# Side-chain changes in a minibinder against a Streptomyces STAS domain protein

The target is a STAS domain-containing protein from Streptomyces.

Target sequence: MRRQPPQGPQLAEPSDSRLVIDVKRTPDGSTALLLTGEFDVHTVNSLSDTIVTLIESDTRCLRLDLSGVTWCDNGSLYTLLGLKEAVGAADGYLALSWTGWPVAQAIARNRLWQLLRR

Starting minibinder: MKKFFEFLDKDEKLYQEVLRPFRAEFLRRFGKAAEEALKEFSVEEVAVSLWSRSPHAKEVRAFIKSKMSDDDYDKFSYLKGKIVKMYLDIKRR

Predicted starting complex, target first:
């Protein structure tokens, strides 16, 4: 990675390989996002970018499979809540189809039960 | 979101339509900590810090974290979704 001087907004960022996002179309016309790896305040940016790209391409129905997530921090769940609201405001939905254990524990710990609802 | 921040940097009207409501939300949710951060950093620097991994962005986040509880700092990450919403609202116009 090239060293960047501290000046104004930073516009170019390297992708974070600790999280892999696989995008698949499901038979019902929705789009599944399969996440594998670490889900934290840095890697959630990759999810954000993927969601924005999909919404810009007129995808509105997103199903998030987090069963491959091996680690989850608290901050990423708050970002995920914000993303769910943002997609809703764009006349779509973002639903969690699978959470896996690390995500389920973090949801319970933070009492973020609204992430599990449609 | 790279395009969004590149675009934001070049369009004064878009800057005012996004960064003004972001600033208001930051202040509303985080009170004194947000006020202290905005004395040290511009609202754009605060918004970019939610996405960037540059050394400067790390400095901005470290300052913000130092002014609030760990629980509140986790909730600072919620503002990423607000930025996404603002971006998508503009794209729908």
């Amino acid at each position: 990675m090239r060293r960047q001087p501290p000046q104004g907004p930073q516009l170019a960022e390297p992708s974070d390989s600790r999280l892999v996002i696989d995008v698949k179309r499901t038979p019902d016309g929705s789009t599944a996002l399969l996440l594998t790896g670490e889900f934290d305040v840095h890697t959630v940016n990759s999810l954000s970018d993927t969601i924005v790209t999909l919404i810009e391409s007129d995808t509105r129905c997103l199903r998030l499979d987090l069963s491959g997530v091996t680690w989850c921090d608290n901050g990423s769940l708050y970002t995920l809540l914000g993303l769910k609201e943002a997609v809703g405001a764009a006349d779509g939905y973002l639903a969690l189809s699978w959470t896996g254990w690390p995500v389920a524990q973090a949801i319970a710990r933070n009492r973020l039960w609204q992430l599990l609802r449609r | 979101m790279k395009k969004f921040f590149e675009f934001l940097d070049k369009d004064e009207k878009l800057y005012q339509e996004v960064l003004r409501p972001f600033r208001a939300e930051f202040l509303r949710r985080f009170g004194k900590a947000a006020e202290e951060a905005l004395k040290e950093f511009s609202v754009e620097e605060v918004a970019v810090s939610l996405w960037s991994r540059s050394p400067h962005a790390k400095e901005v986040r470290a300052f913000i974290k130092s002014k609030m509880s760990d629980d509140d700092y986790d909730k600072f990450s919620y503002l990423k979704g607000k930025i996404v919403k603002m971006y998508l609202d503009i794209k729908r116009r």

All structures and binding outcomes here are computed predictions, not measurements.

## Binder loop residue 53 and helix 6

Round 1 makes R53->N + K80->N, which is predicted to fall far short of the starting design. Binder R53 normally forms a salt bridge with target D16 and rests against target H42. Binder K80, on helix 6, hydrogen bonds to the target's N45 and V41 backbone. The variant cannot be placed on the target reliably, so its contacts are unknown. Asparagine probably lacks the reach and charge for these jobs, though the two effects can't be separated. The starting design stays.

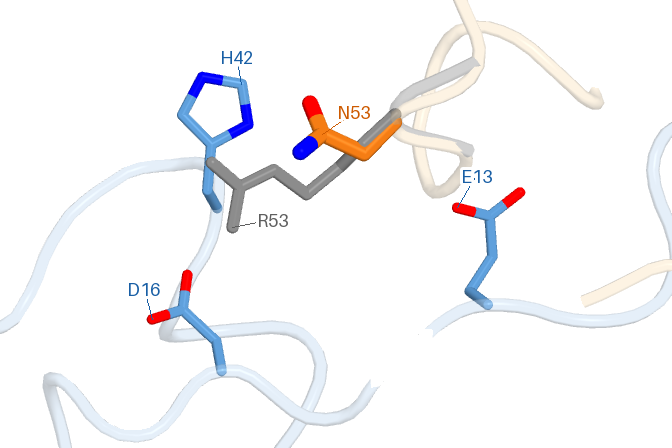
R53->N laid onto the earlier pose near target E13, D16 and H42, with the old side chain gray, the new one orange and target residues blue. Dashes in these pictures mark polar contacts in a single prediction; a bond that most other predictions lack is treated as absent in the text.

In round 2, it seems that S77->F + R92->K, both on helix 6, is favorable to predicted binding. F77 keeps the serine's contact with target G75 and its backbone hydrogen bond to target T79, and the ring also reaches target V41. K92 trades contacts with target A90 and D91 for a hydrogen bond to the target's A89 backbone. Covering a hydrophobic valine is a plausible source of the gain, but this round alone can't assign credit. Both changes carry forward.

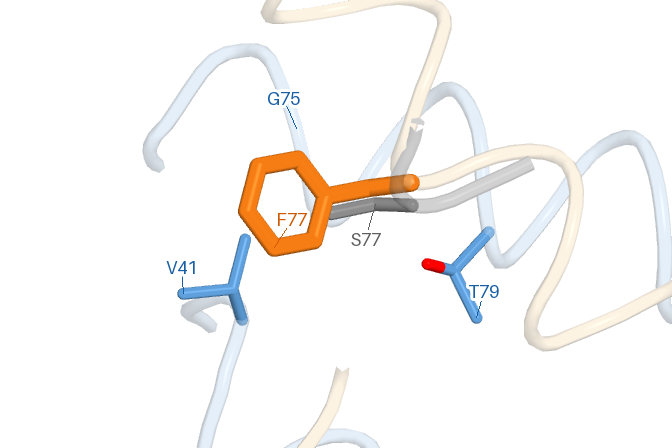
S77->F beside target V41, G75 and T79.

## The binder's N-terminal end

In round 3, K2->N + L50->H leaves predicted affinity about where it was. Binder loop residue 2 only grazes target E13 as lysine, and A12 and E13 as asparagine. On helix 4, L50 has no consistent partner, while histidine just brushes target V41 and N45. Such glancing contacts presumably add little, and neither change is kept.

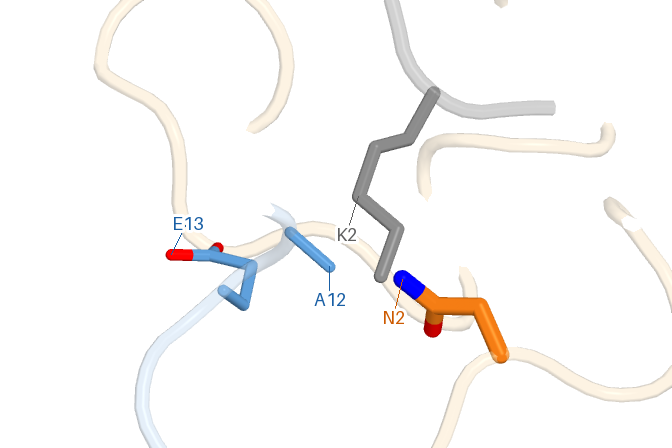
K2->N near target A12 and E13, with the old binder laid onto the new pose.

Round 4 tries F7->R, which is predicted to outperform the best design so far. The phenylalanine on helix 1 makes no lasting contact with the target, whereas arginine forms a salt bridge with target E56. Nearby, binder F4 picks up target D49 and V52, and binder M1 meets target T50. A long, positive side chain appears to help seat helix 1 against this acidic stretch. R7 carries forward.

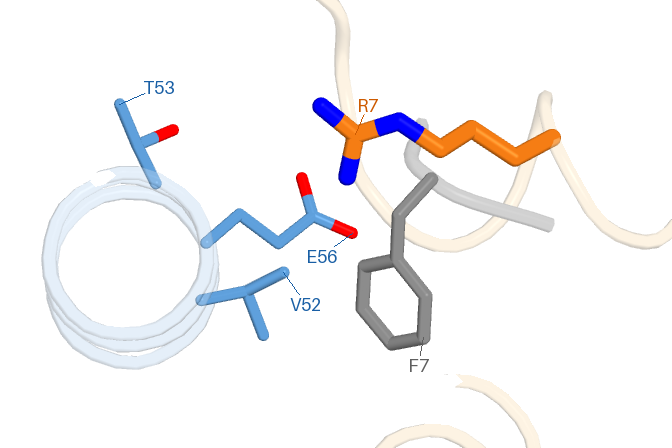
F7->R near target V52, T53 and E56, with the old binder laid onto the new pose.

## Binder helices 4, 5 and 6

In round 5, Y78->A appears unfavorable to modelled binding. The binder's tyrosine, on helix 6, lies across target Y78, L81, G82 and E85 and hydrogen bonds to that glutamate. Alanine keeps only the contact with target Y78. Losing both the broad ring surface and the hydroxyl likely explains the drop, and the tyrosine stays.

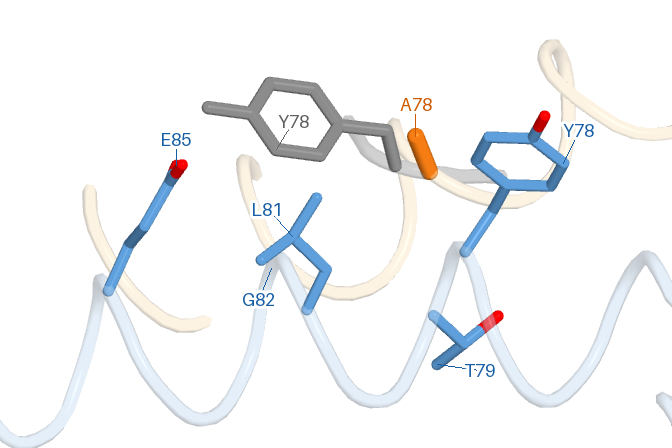
Binder Y78->A facing target Y78, L81, G82 and E85.

Round 6's K92->R has little effect on predicted affinity. In the best design so far, K92 now forms a salt bridge with target D91, and so does arginine. The arginine also touches target A90, but gives up the bond to the target's A89 backbone and sits near the like charge of target R60. K92 stays. Since this reverses half of round 2 at no clear cost, F77 probably supplied that gain.

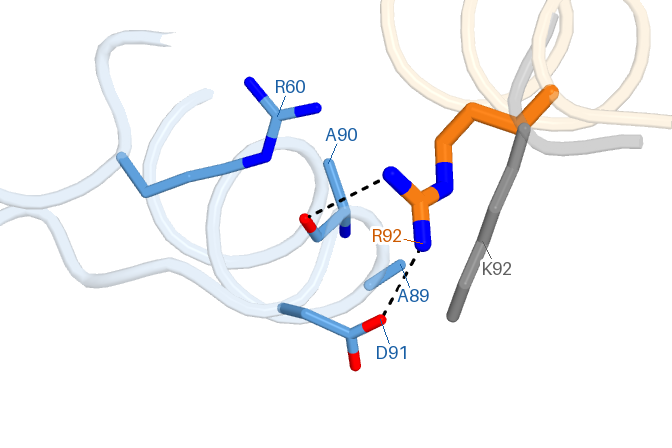
K92->R among target R60, A89, A90 and D91.

Round 7, R61->N, is predicted to match the best design so far. This helix 5 arginine only skims target H42, and asparagine finds no regular partner, so there seems little to lose here. R61 is retained.

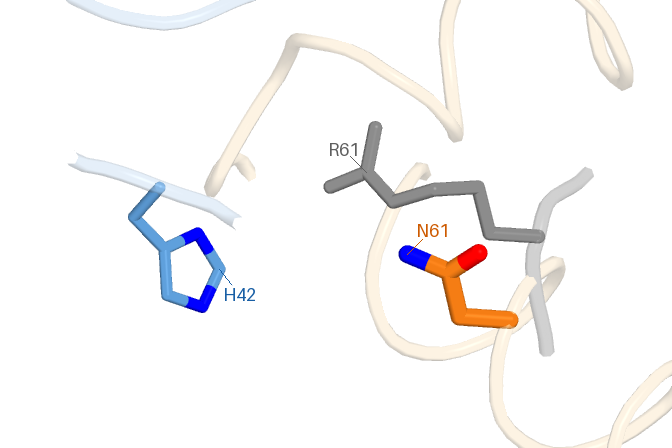
R61->N near target H42.

In round 8, L88->Y looks inconsequential for computed binding. Leucine on helix 6 sits against target I55. Tyrosine keeps that contact, adds target A89 and A90, and hydrogen bonds to target E56. Meanwhile, binder R7 and Y87 lose their own bonds to E56, so the gains and losses may cancel. L88 stays.

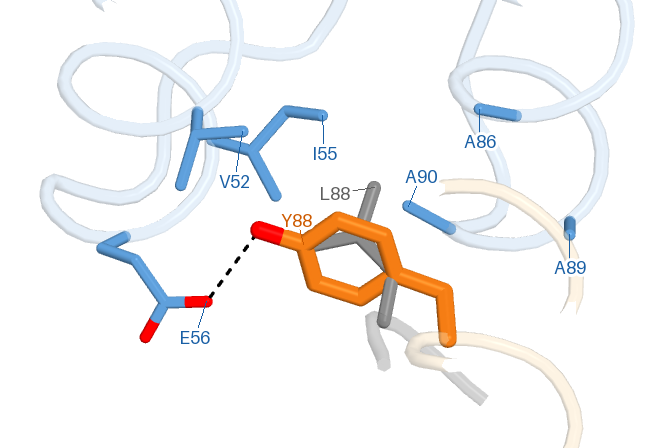
L88->Y beside target I55, E56, A89 and A90.

Round 9's W51->Y + G81->V severely compromises predicted affinity. W51, on helix 4, rests on target N45 and hydrogen bonds to it through the backbone. G81, on helix 6, lies just within reach of target T79, G82, L83 and A86. No dependable bound arrangement emerges for the variant. A branched valine may not fit where glycine lets the helices approach, but the smaller ring at 51 could also contribute. Both changes are dropped.

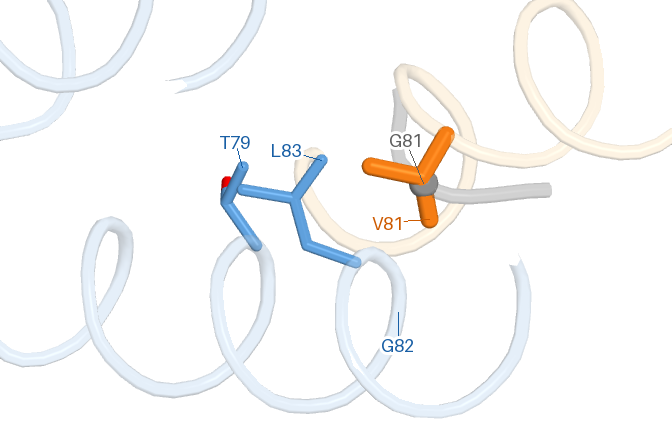
G81->V opposite target T79, G82 and L83.

## Around target V41, N45 and D49

Round 10 makes K2->S, which is predicted to beat the best design so far. Lysine has no stable contact at this stage, while serine nestles against target N45 and hydrogen bonds to target D49. Binder K3 gains a backbone hydrogen bond to D49 too, and binder M1 gains one to target E13. The small hydroxyl side chain may let the N-terminus settle closer, in a way that asparagine in round 3 does not. S2 carries forward.

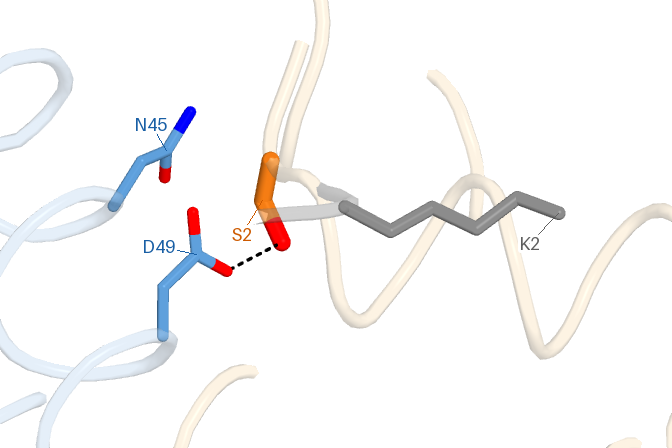
K2->S near target N45 and D49, with the old binder laid onto the new pose.

In round 11, F77->R seems strongly unfavorable to predicted binding. Arginine retains the contacts with target V41, G75 and T79, and even adds a salt bridge to target D73 and a hydrogen bond to target S76. Those local contacts don't explain the drop. Burying a charge beside V41 may cost more than the new bonds repay, and binder M1 also loses its hold on target E13. F77 stays.

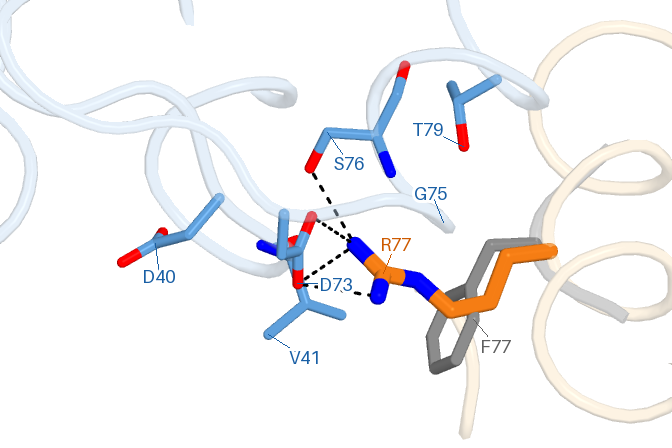
F77->R among target V41, D73, G75, S76 and T79.

Round 12's W51->L lowers predicted affinity. Tryptophan covers target N45 and S48, whereas leucine hardly reaches N45 and the backbone hydrogen bond is gone. Binder D9 also loses its bonds to target R3. This surface appears to need a broad side chain, which would also fit round 9. W51 is kept.

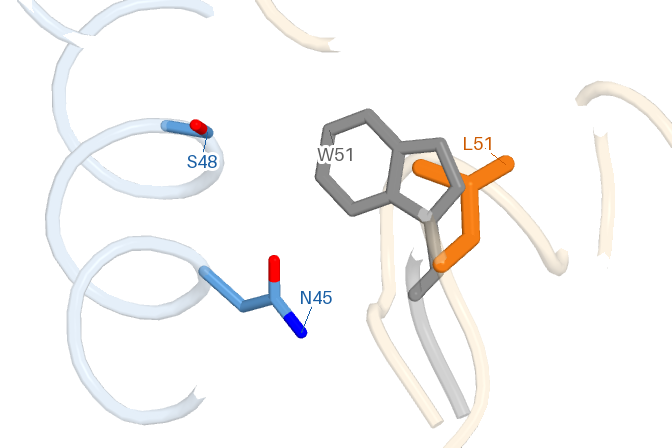
W51->L beside target N45 and S48.

Round 13, Q16->R + K80->S, is predicted to underperform the best design so far. On helix 2, position 16 loses only a faint contact with target M1. Serine at 80 still touches target T79, but gives up the lysine's packing against target V44 and its hydrogen bonds to target V41 and N45. That makes position 80 the likelier cause, although the pair doesn't isolate it. Neither change is kept.

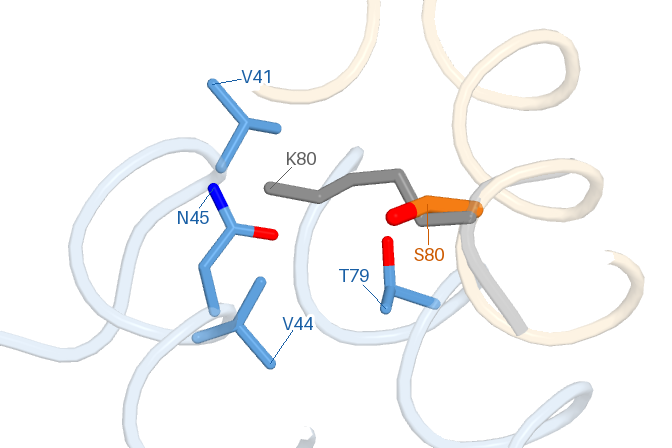
K80->S with target V41, V44, N45 and T79.

## The target's N-terminal loop

In round 14, D9->Y seems to make little difference to modelled binding. The helix 1 aspartate has a salt bridge and a backbone hydrogen bond to target R3, while tyrosine leans on target P9 instead. Binder M1 and H56 also gain contacts with target prolines, so new packing may offset the lost bonds. D9 stays.

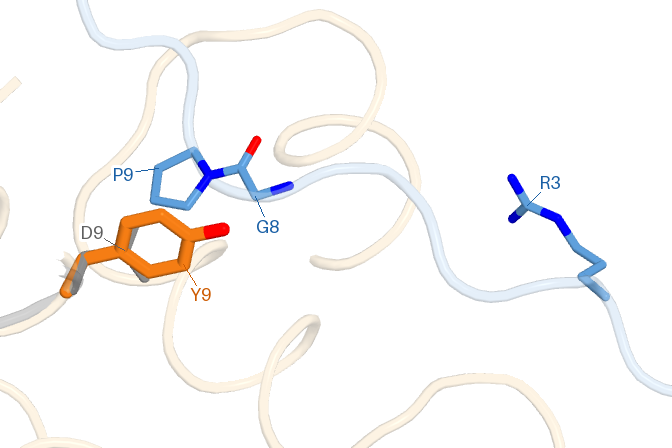
D9->Y near target R3, G8 and P9.

Round 15's D9->M spares predicted affinity. Methionine finds no lasting partner, and binder E12 and Y15 also lose their contacts with target R3. With nothing replacing them, the simpler reading of both rounds is that R3, on a probably flexible tail, contributes little. D9 again stays.

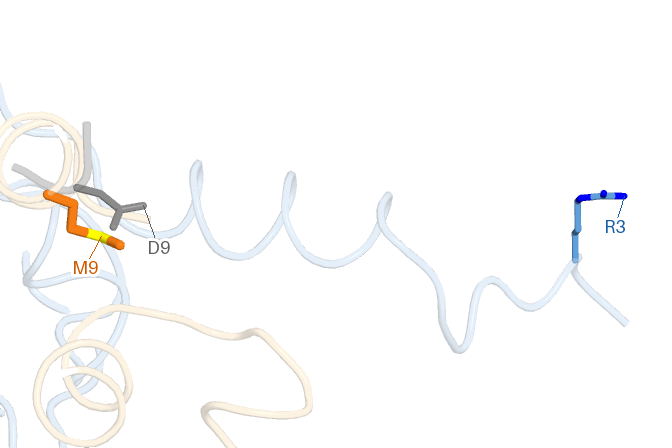
D9->M near target R3.

## Helix 6 opposite target Y78 and T79

Round 16 tries K80->R, which is predicted to trail the best design so far by a wide margin. Arginine keeps the bond to the target's V41 backbone and adds one to target T79, but loses the hydrogen bond to target N45 and the packing on target V44. The charge is unchanged, so the site probably depends on lysine's slimmer shape and reach. That also fits the asparagine and serine variants, and K80 is retained.

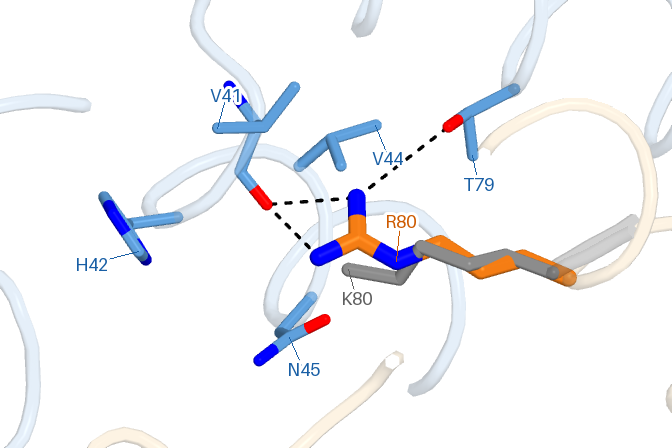
K80->R among target V41, V44, N45 and T79.

In round 17, Q16->M + K75->L appears unfavorable to predicted binding. Position 16 loses its slight touch on target M1, and leucine at 75 lies against target Y78 just as lysine does. Binder E12 loses its salt bridge to target R3, but round 15 tolerates that. The contacts don't explain this result, and neither change is kept.

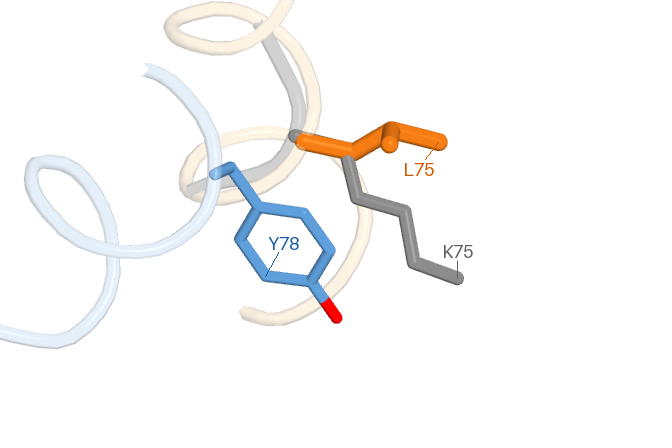
K75->L beside target Y78.

## The interface as a whole

The best design overall comes from round 10. It carries K2->S + F7->R + S77->F + R92->K and is predicted to bind far better than the start, with a confidently modelled interface.

Final sequence: MSKFFERLDKDEKLYQEVLRPFRAEFLRRFGKAAEEALKEFSVEEVAVSLWSRSPHAKEVRAFIKSKMSDDDYDKFFYLKGKIVKMYLDIKKR

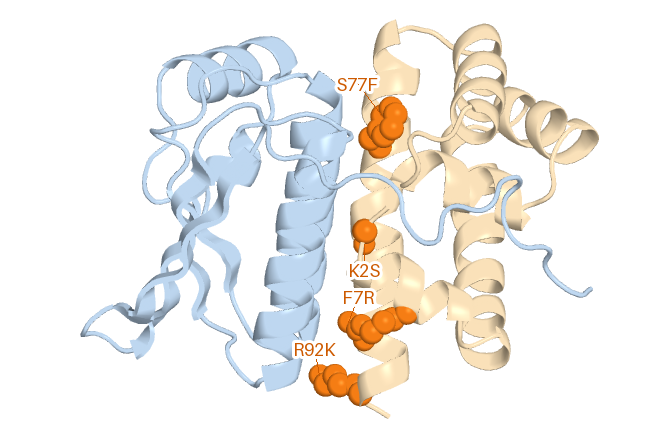
The final complex, with the target pale blue, the binder pale orange and side chains that differ from the start as orange spheres.

The predictions favor an interface built on binder helix 6: a hydrophobic ring at 77 over target V41, tyrosine at 78 across target L81 to E85, and specifically lysine at 80 to reach target V41 and N45. Around that core they favor tryptophan at 51, a small hydrogen bond donor at 2 for target D49, and arginine at 7 for target E56. Binder R53, K75 and G81 are sensible to keep, though each is changed only as part of a pair.

Binder positions 9, 61, 88 and 92 tolerate the replacements tried. The predictions argue against putting a positive charge at 77, trimming the rings at 51 or 78, and replacing K80, even with arginine.